Reading an antibody interface with a head-tail adaptor protein

How does an antibody grip a surface where acidic, basic and hydrophobic side chains lie close together on β-strands? Every polar group it buries gives up water and needs a new partner, while every nonpolar patch needs a close fit. That is the problem posed by this site on the target, a head-tail adaptor protein.

The target sequence is: MNLKPGDMNCRIAISYVQSGRGPLGEPLPEKQVESGKAWAKRELVSGRKVRTLDQQQVVETCLFTVYPGVLVDIDWKITTKNLVYTVRNIDRKTDRIIITGEADGRHDRAGD

The starting binder, an antibody Fv, is: VH: EVQLVESGGGLVQPGGSLKLSCAASGFTFSDYAMNWVRQAPGKGLEWVARILDDYVNYDTYYADSVKDRFTISRDDSKNTAYLQMNNLKTEDTAVYYCARLNDNYGYGLDYWGQGTLVTVSS VL: QTVVTQEPSLTVSPGGTVTLTCGSSTGAVIELNQPNWVQQKPGQAPRGLIGSTSIRASGTPARFSGSLLGGKAALTLSGVQPEDEAEYYCLLKFGNDEVFGGGTKLTVL

Backbone model:
Amino acid sequence: MNLKPGDMNCRIAISYVQSGRGPLGEPLPEKQVESGKAWAKRELVSGRKVRTLDQQQVVETCLFTVYPGVLVDIDWKITTKNLVYTVRNIDRKTDRIIITGEADGRHDRAGD
Amino acid sequence: EVQLVESGGGLVQPGGSLKLSCAASGFTFSDYAMNWVRQAPGKGLEWVARILDDYVNYDTYYADSVKDRFTISRDDSKNTAYLQMNNLKTEDTAVYYCARLNDNYGYGLDYWGQGTLVTVSS
Amino acid sequence: QTVVTQEPSLTVSPGGTVTLTCGSSTGAVIELNQPNWVQQKPGQAPRGLIGSTSIRASGTPARFSGSLLGGKAALTLSGVQPEDEAEYYCLLKFGNDEVFGGGTKLTVL
């Protein structure tokens, strides 16, 4: 199936953590680096319950389909309006990239 | 039909302040990050600042040479980006361009304004 | 600190092919540096040509192509036209910072 621009209705920001060294070899503080933004097709795949500290939390898994050429890698972050996802899988096809993102089930005040 | 028009440049003394504006038209302004880039007379281009869109809370980034003196901002209801420049120095003398970052399709800094001249001189 | 290096000037005959390069003081240029190429003609505002290493901006002629070559970003002009005489800047991203090269003056003779 061809990927149509009208299917791309979710705005995402893609980021990673950069570690570095100064001119004298000293470690620098880690910093969040925004790699870019894209329009994505977002599809909810699952919410599953996990137990942490004797509490039950829902882990939300989504697919994000983007055009080829988007810079992304495993463990990078995808930020949507509502949630931040960690990249768990990337399927690189000729005409699209399908990214599996997993977010913790704890929502902030923005909801959804 | 994408247009970016800078304004607010002029002559100012060292230590002074100016606020530049970049009026945008011909595209959905709120979907794009905006940048300021400057060019000193007879010199090359120098990146100054970037402001992202509302989707990522209007995050801002600055070149080290202007950090803590310049503030980039935007008003999406007016399709306008701004650069507040404080504590100006003679080395800030340049033509200041605004440019649209099109990372949606990977085009980079695709459209630029005509620039506005800032002269910092005693 | 970080320096982005371009040839100061290059000359090419009309219809010829020329490659401009963009190197980094931090090491090899990679796709994460998101090379951009910007054209500026004398007395004019700049115009974006290439983003994300190789992606032509809307309206960029097909004779312009971008790539990574030998650890540098490269802009190749094939079938150069007289109107391509301009200064060409590359822009590289290092984390959240961006650094322009010094520019290459392309002369078409």
């Amino acid at each position: 199936m061809n990927l149509k621009p009208g299917d791309m209705n979710c705005r995402i920001a893609i980021s990673y953590v950069q570690s570095g060294r100064g001119p004298l070899g000293e470690p620098l503080p880690e910093k969040q680096v925004e790699s870019g933004k894209a329009w994505a097709k977002r599809e909810l795949v699952s919410g599953r319950k996990v137990r942490t500290l004797d509490q039950q939390q829902v882990v939300e898994t989504c697919l994000f389909t983007v055009y080829p050429g988007v810079l992304v890698d495993i463990d990078w972050k995808i930020t949507t309006k509502n949630l931040v996802y960690t990249v768990r899988n990337i399927d690189r096809k000729t005409d699209r990239i399908i990214i599996t993102g997993e977010a913790d089930g704890r929502h902030d005040r923005a909801g959804d | 039909e994408v247009q970016l028009v800078e304004s607010g440049g002029g002559l100012v003394q060292p230590g002074g302040s100016l606020k530049l504006s970049c009026a945008a038209s011909g595209f959905t302004f709120s979907d794009y990050a905006m940048n300021w880039v400057r060019q000193a007379p007879g010199k090359g281009l120098e990146w100054v600042a970037r402001i992202l869109d509302d989707y990522v809370n209007y995050d801002t980034y600055y070149a080290d040479s202007v950090k803590d003196r310049f503030t980039i901002s935007r008003d999406d209801s007016k399709n306008t980006a701004y650069l507040q420049m404080n504590n100006l120095k003679t080395e800030d003398t340049a033509v200041y361009y605004c440019a649209r970052l099109n990372d949606n399709y990977g085009y980079g800094l695709d459209y630029w304004g005509q620039g506005t001249l800032v002269t910092v001189s005693s | 600190q970080t320096v982005v290096t371009q040839e100061p000037s290059l000359t090419v005959s009309p219809g010829g092919t020329v490659t401009l390069t963009c190197g980094s003081s931090t090491g090899a240029v990679i796709e994460l540096n998101q090379p951009n190429w910007v054209q500026q003609k004398p007395g004019q505002a700049p115009r974006g040509l290439i983003g994300s290493t190789s992606i032509r901006a809307s309206g960029t002629p097909a004779r312009f192509s971008g790539s990574l070559l030998g650890g540098k970003a490269a802009l190749t002009l094939s079938g150069v036209q007289p109107e391509d005489e301009a200064e060409y800047y590359c822009l590289l991203k290092f984390g959240n910072d961006e650094v322009f090269g010094g520019g290459t003056k392309l002369t078409v003779l």

Nothing here is measured in a laboratory: structures and outcomes alike are computed. Numbering runs sequentially along each chain. Binder residues are marked heavy or light, and all others belong to the target. Each mutant is made from, and compared with, the parent sequence, meaning the best design so far.

1. Should heavy V56→N bind the target worse than the parent sequence? Yes, it is predicted to bind worse. The valine, in CDR-H2, only grazes target A13, E34 and K37, yet with asparagine the antibody has no reliable placement on the target. Putting a polar amide there may be costly, but such faint contacts do not explain the loss. Valine stays.

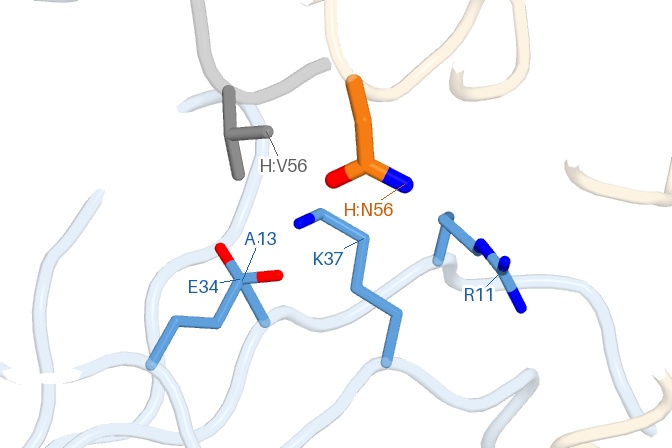
Heavy V56→N, with the old side chain in gray, the new one in orange, and target R11, A13, E34 and K37 in blue. In every panel, a dashed line is a polar contact in that particular model; some don't hold up in repeat predictions, and the text doesn't count them.

2. Would light G95→S hurt how the binder sticks? Yes, it is predicted to hurt. This CDR-L3 glycine brushes target Q18 and V33, and the serine mutant gives no trustworthy complex. Glycine fits tight spaces and allows unusual backbone angles, either of which this loop may need, so it is kept.

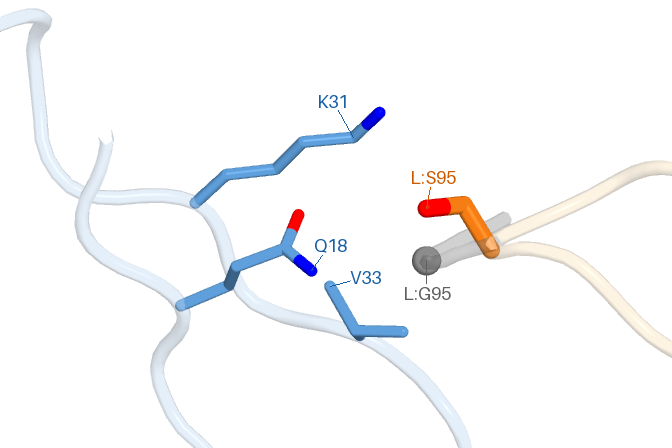
Light G95→S beside target Q18, K31 and V33.

3. Is the predicted effect of light N96→I on affinity positive, negative or null? Negative. The CDR-L3 asparagine hydrogen-bonds to the backbone of target Q32 and E34 and rests against V33. With isoleucine the binding geometry becomes uncertain, plausibly because a hydrocarbon side chain cannot satisfy those backbone groups. The parent sequence stands.

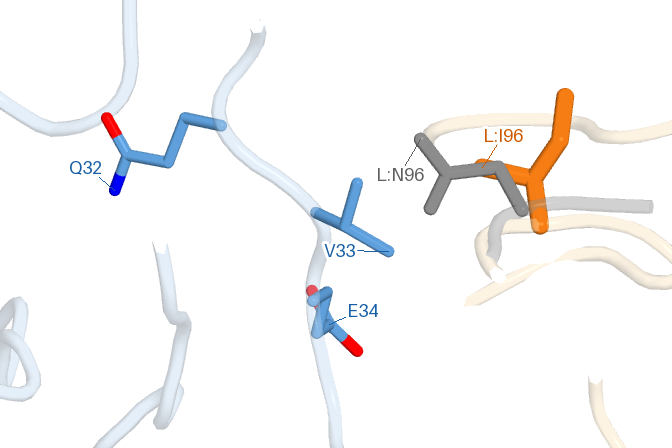
Light N96→I beside target Q32, V33 and E34.

4. Is binding better after heavy Y55→R together with light L32→T, or not? Not better: it is expected to be worse. Heavy Y55, in CDR-H2, hydrogen-bonds to the backbone of target R11 and K81 and lies against R11, I12, T80 and K81. Light L32, in CDR-L1, nestles against target Y16 and W76. The mutant cannot be placed with confidence and is dropped. Arginine may be repelled by its basic neighbors, and threonine may cover the aromatic patch poorly, but the effects cannot be separated.

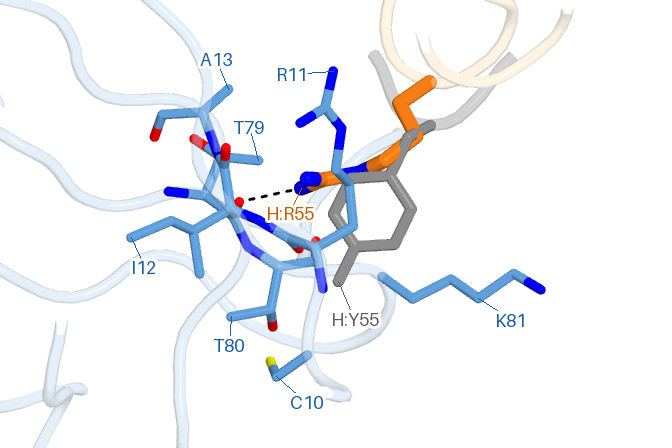
Heavy Y55→R among target R11, I12, T80, K81 and their neighbors.

5. Does light K93→H gain or lose affinity for the target? It is predicted to lose affinity. The CDR-L3 lysine donates a hydrogen bond to the backbone of target E34, whereas histidine yields no dependable arrangement of the complex. Shorter and mostly uncharged, histidine probably stands in poorly for a long cation beside an acidic residue. Lysine remains.

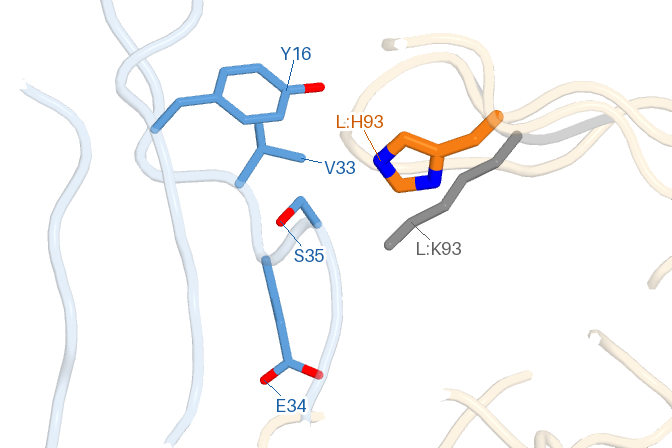
Light K93→H near target Y16, V33, E34 and S35.

6. Should heavy A33→Y bind worse than the parent sequence? No, it is predicted to bind far better. The CDR-H1 alanine scarcely reaches target K37, while tyrosine lies against both G36 and K37. Glycine leaves a strand's surface open, so the ring probably fills space that alanine leaves empty. Elsewhere, the backbone of heavy D31 gains a hydrogen bond to K37 and heavy R50 gains a salt bridge with E34, although heavy Y55 loses its bonds to the target backbone. This mutant becomes the parent sequence.

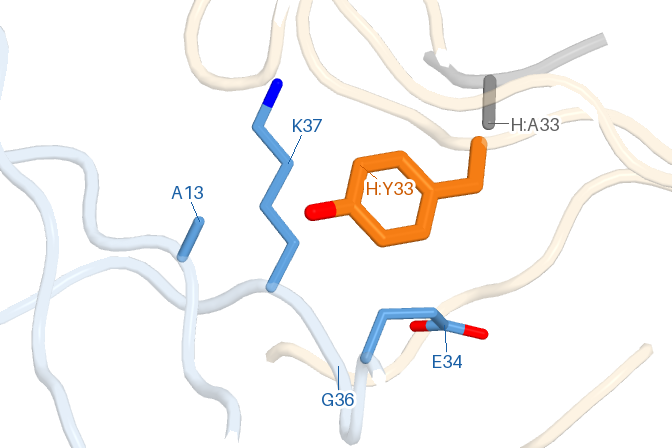
Heavy A33→Y beside target A13, E34, G36 and K37.

7. Would light N96→I hurt binding now that heavy Y33 is present? Yes, it is predicted to hurt badly. Asparagine still bonds to the backbone of target Q32 and E34 and touches V33, and isoleucine again leaves the complex unresolved. Better packing by the heavy chain apparently cannot replace this polar attachment, so asparagine stays.

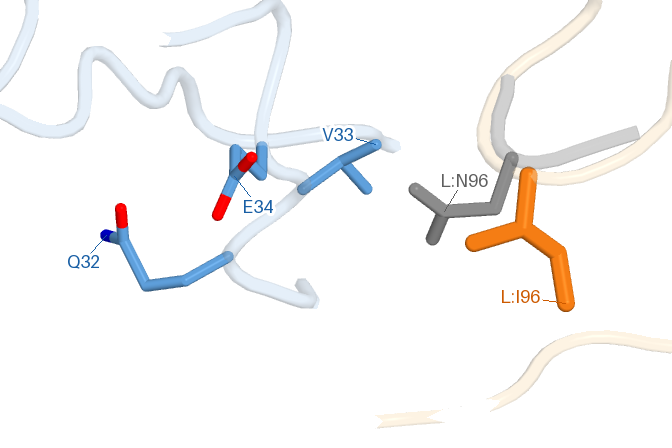
Light N96→I with target Q32, V33 and E34.

8. Is the computed effect of heavy Y33→H on affinity positive, negative or null? Strongly negative. Tyrosine covers target G36 and K37, but with histidine no convincing bound structure emerges. A ring alone seems insufficient, and the smaller, more polar imidazole may match this surface poorly. Tyrosine is retained.

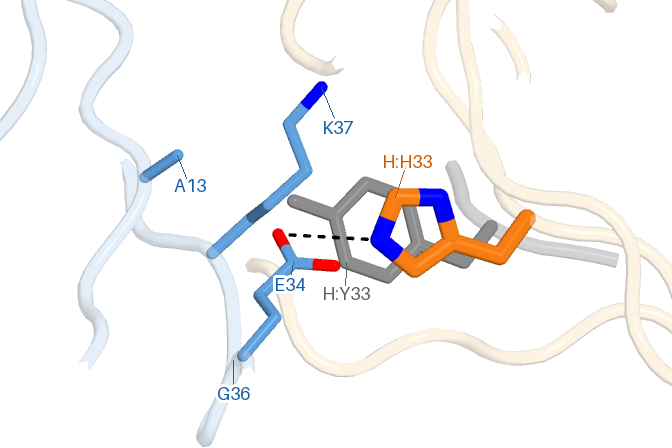
Heavy Y33→H beside target A13, E34, G36 and K37.

9. Is binding better after heavy Y105→F with light K93→F, or not? No, it is predicted to be far worse. Heavy Y105, in CDR-H3, leans on target Y67, and light K93 now makes a salt bridge with E34 as well as its backbone bond. The mutant has no reliable placement and is discarded. Losing the lysine is the likelier cause, given the histidine result at light 93, but neither phenylalanine is tested alone.

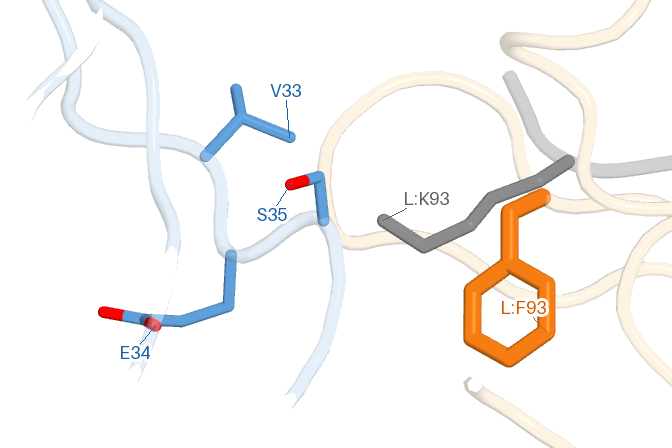
Light K93→F beside target V33, E34 and S35.

10. Does light Q34→L gain or lose affinity? It loses predicted affinity. The CDR-L1 glutamine hydrogen-bonds to both the backbone and the side chain of target S35 while touching L71. Leucine keeps the L71 contact but cannot make the bonds, which suggests that the amide contributes more than bulk. Glutamine stays.

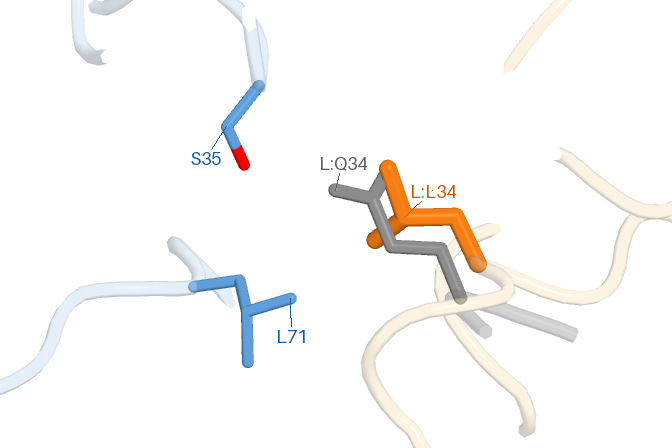
Light Q34→L beside target S35 and L71.

11. Should heavy Y105→R bind worse than the parent sequence? No, it is expected to bind about the same. Arginine lies against target Y67, as tyrosine does, and adds a hydrogen bond to it. The new bond may only repay the cost of taking water away from a charged group. The change is not carried forward.

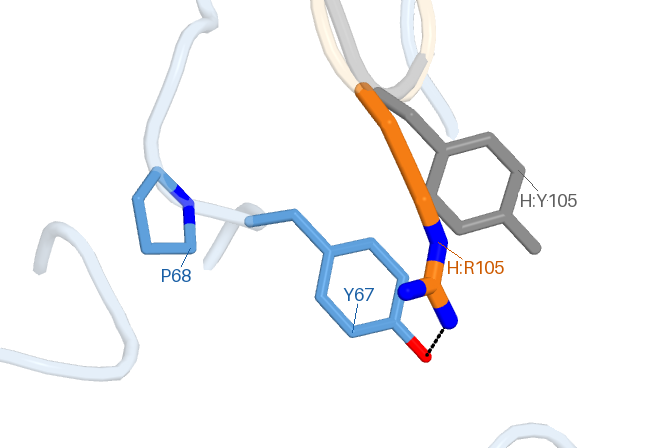
Heavy Y105→R beside target Y67 and P68.

12. Would heavy N104→P hurt how the binder sticks? No, it is actually predicted to help. The CDR-H3 asparagine rests on target W39, while proline makes no persistent contact in this mutant. Heavy R50 and heavy Y107 gain packing against E34, the latter with a hydrogen bond too. Meanwhile heavy D103 loses contact with G36, and light Q34 its bond to the S35 backbone. The benefit looks indirect, perhaps because proline restricts the loop to a useful shape. It joins the parent sequence.

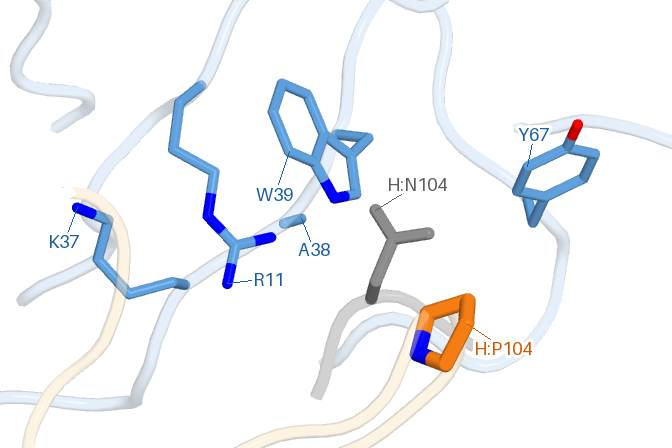
Heavy N104→P near target R11, K37, A38, W39 and Y67.

13. Is the predicted effect of heavy Y55→L with heavy L101→R on affinity positive, negative or null? Positive. At heavy 55, tyrosine contacts target R11, T79, T80 and K81, and leucine shifts to R11, I12, A13 and T80. At heavy 101, in CDR-H3, leucine hardly meets E34, whereas arginine forms a salt bridge with it. Heavy D53 and heavy D54 pick up salt bridges with R11, which loses its bond to the heavy D31 backbone. Heavy Y61 settles against E34 as heavy Y33 and heavy R50 give up their packing there. Nonpolar fit and charge pairing may each contribute, and both changes enter the parent sequence.

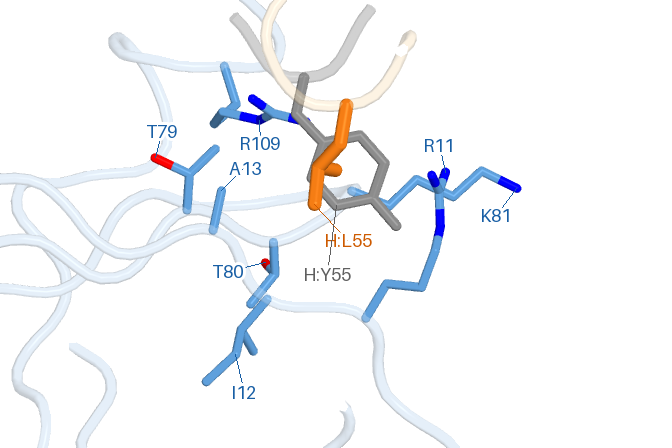
Heavy Y55→L among target R11, I12, A13, T79, T80 and K81.

14. Is binding better after light S52→T, or not? Not better: modelled binding is essentially unchanged. The CDR-L2 serine just skims target G69, and threonine holds no lasting contact. The position seems too peripheral for an extra methyl group to matter, and serine stays.

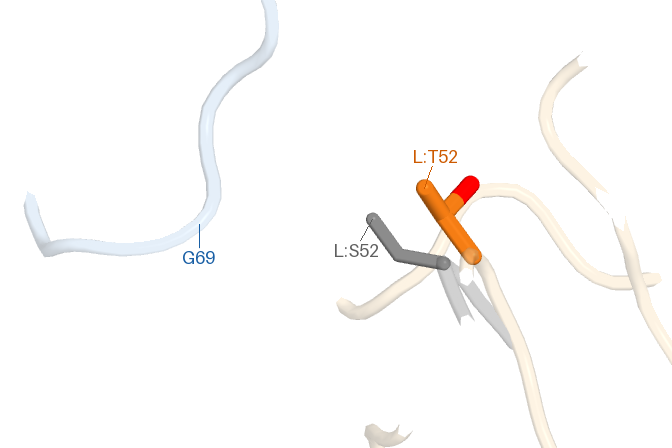
Light S52→T near target G69.

15. Does heavy R101→F gain or lose affinity? It is expected to lose affinity. The salt bridge with target E34 disappears, and phenylalanine finds no stable partner. Along the same loop, heavy D103 loses its bond to the K37 backbone, heavy P104 its contact with A38, and heavy Y107 its contact with G36. Heavy L55 reaches K81 and light Q34 regains the S35 backbone, evidently without compensating. This single change shows that arginine contributes in its own right, perhaps by tethering the loop to E34. It is kept.

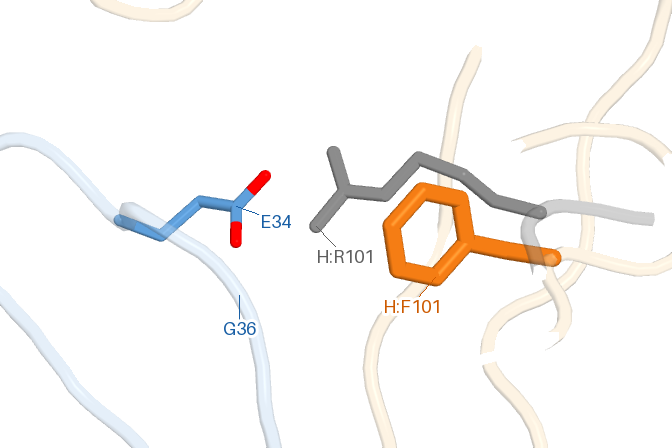
Heavy R101→F beside target E34 and G36.

16. Should heavy R101→I with heavy D103→E bind worse than the parent sequence? Yes, the prediction is worse. At heavy 103, glutamate preserves aspartate's packing against target K37 and its bond to that residue's backbone. Isoleucine, however, gives up the E34 salt bridge and makes no steady contact. Again heavy Y107 leaves G36, while heavy L55 gains K81 and light Q34 the S35 backbone. The resemblance to the phenylalanine mutant points to the missing arginine, though a cost from glutamate cannot be excluded. Neither change is kept.

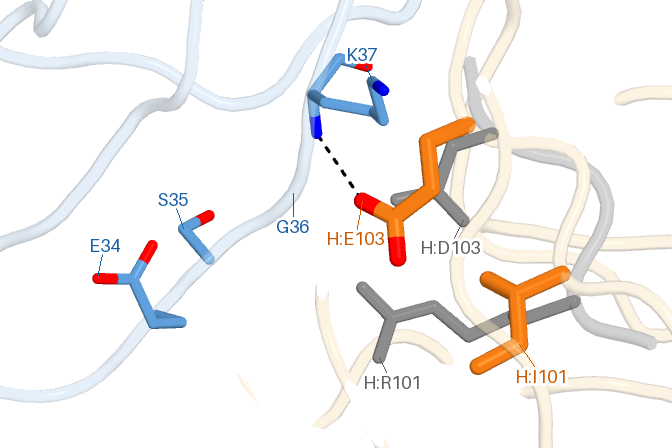
Heavy R101→I and heavy D103→E beside target E34, S35, G36 and K37.

The best design overall carries heavy A33→Y, heavy Y55→L, heavy L101→R and heavy N104→P, with the light chain unchanged. It is predicted to bind far better than the starting antibody, and its interface is modelled with confidence.

Its sequence is: VH: EVQLVESGGGLVQPGGSLKLSCAASGFTFSDYYMNWVRQAPGKGLEWVARILDDLVNYDTYYADSVKDRFTISRDDSKNTAYLQMNNLKTEDTAVYYCARRNDPYGYGLDYWGQGTLVTVSS VL: QTVVTQEPSLTVSPGGTVTLTCGSSTGAVIELNQPNWVQQKPGQAPRGLIGSTSIRASGTPARFSGSLLGGKAALTLSGVQPEDEAEYYCLLKFGNDEVFGGGTKLTVL

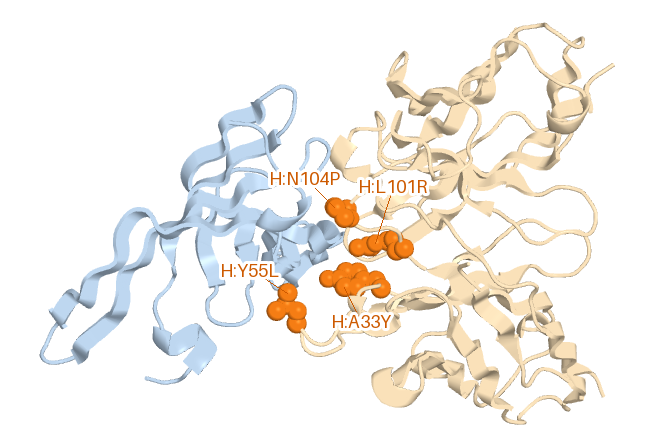
The whole final complex, with the target in pale blue, the binder in pale orange and side chains that differ from the start as orange spheres.

What, then, does this target want? The predictions favor a binder that follows the strand from target Q32 to K37 and complements its charges. Target E34 takes long cations at heavy R50, heavy R101 and light K93. The basic residues take acids, with heavy D53 pairing with R11 and K37, heavy D54 with R11, and heavy D103 bonding to the K37 backbone. Amides are favored at light N96, which holds exposed target backbone, and at light Q34, beside S35 and L71.

For shape, the predictions favor tyrosine at heavy 33 over target G36 and K37, the change with the largest gain, along with proline at heavy 104, valine at heavy 56 and glycine at light 95. Leucines at heavy 55 and light 32 cover nonpolar patches, although neither position is tested alone. Heavy 105 tolerates arginine and light 52 tolerates threonine, without benefit.

The predictions disfavor a smaller side chain at heavy 33, the loss of a cation beside target E34, and hydrocarbon in place of an amide that hydrogen-bonds to the strand.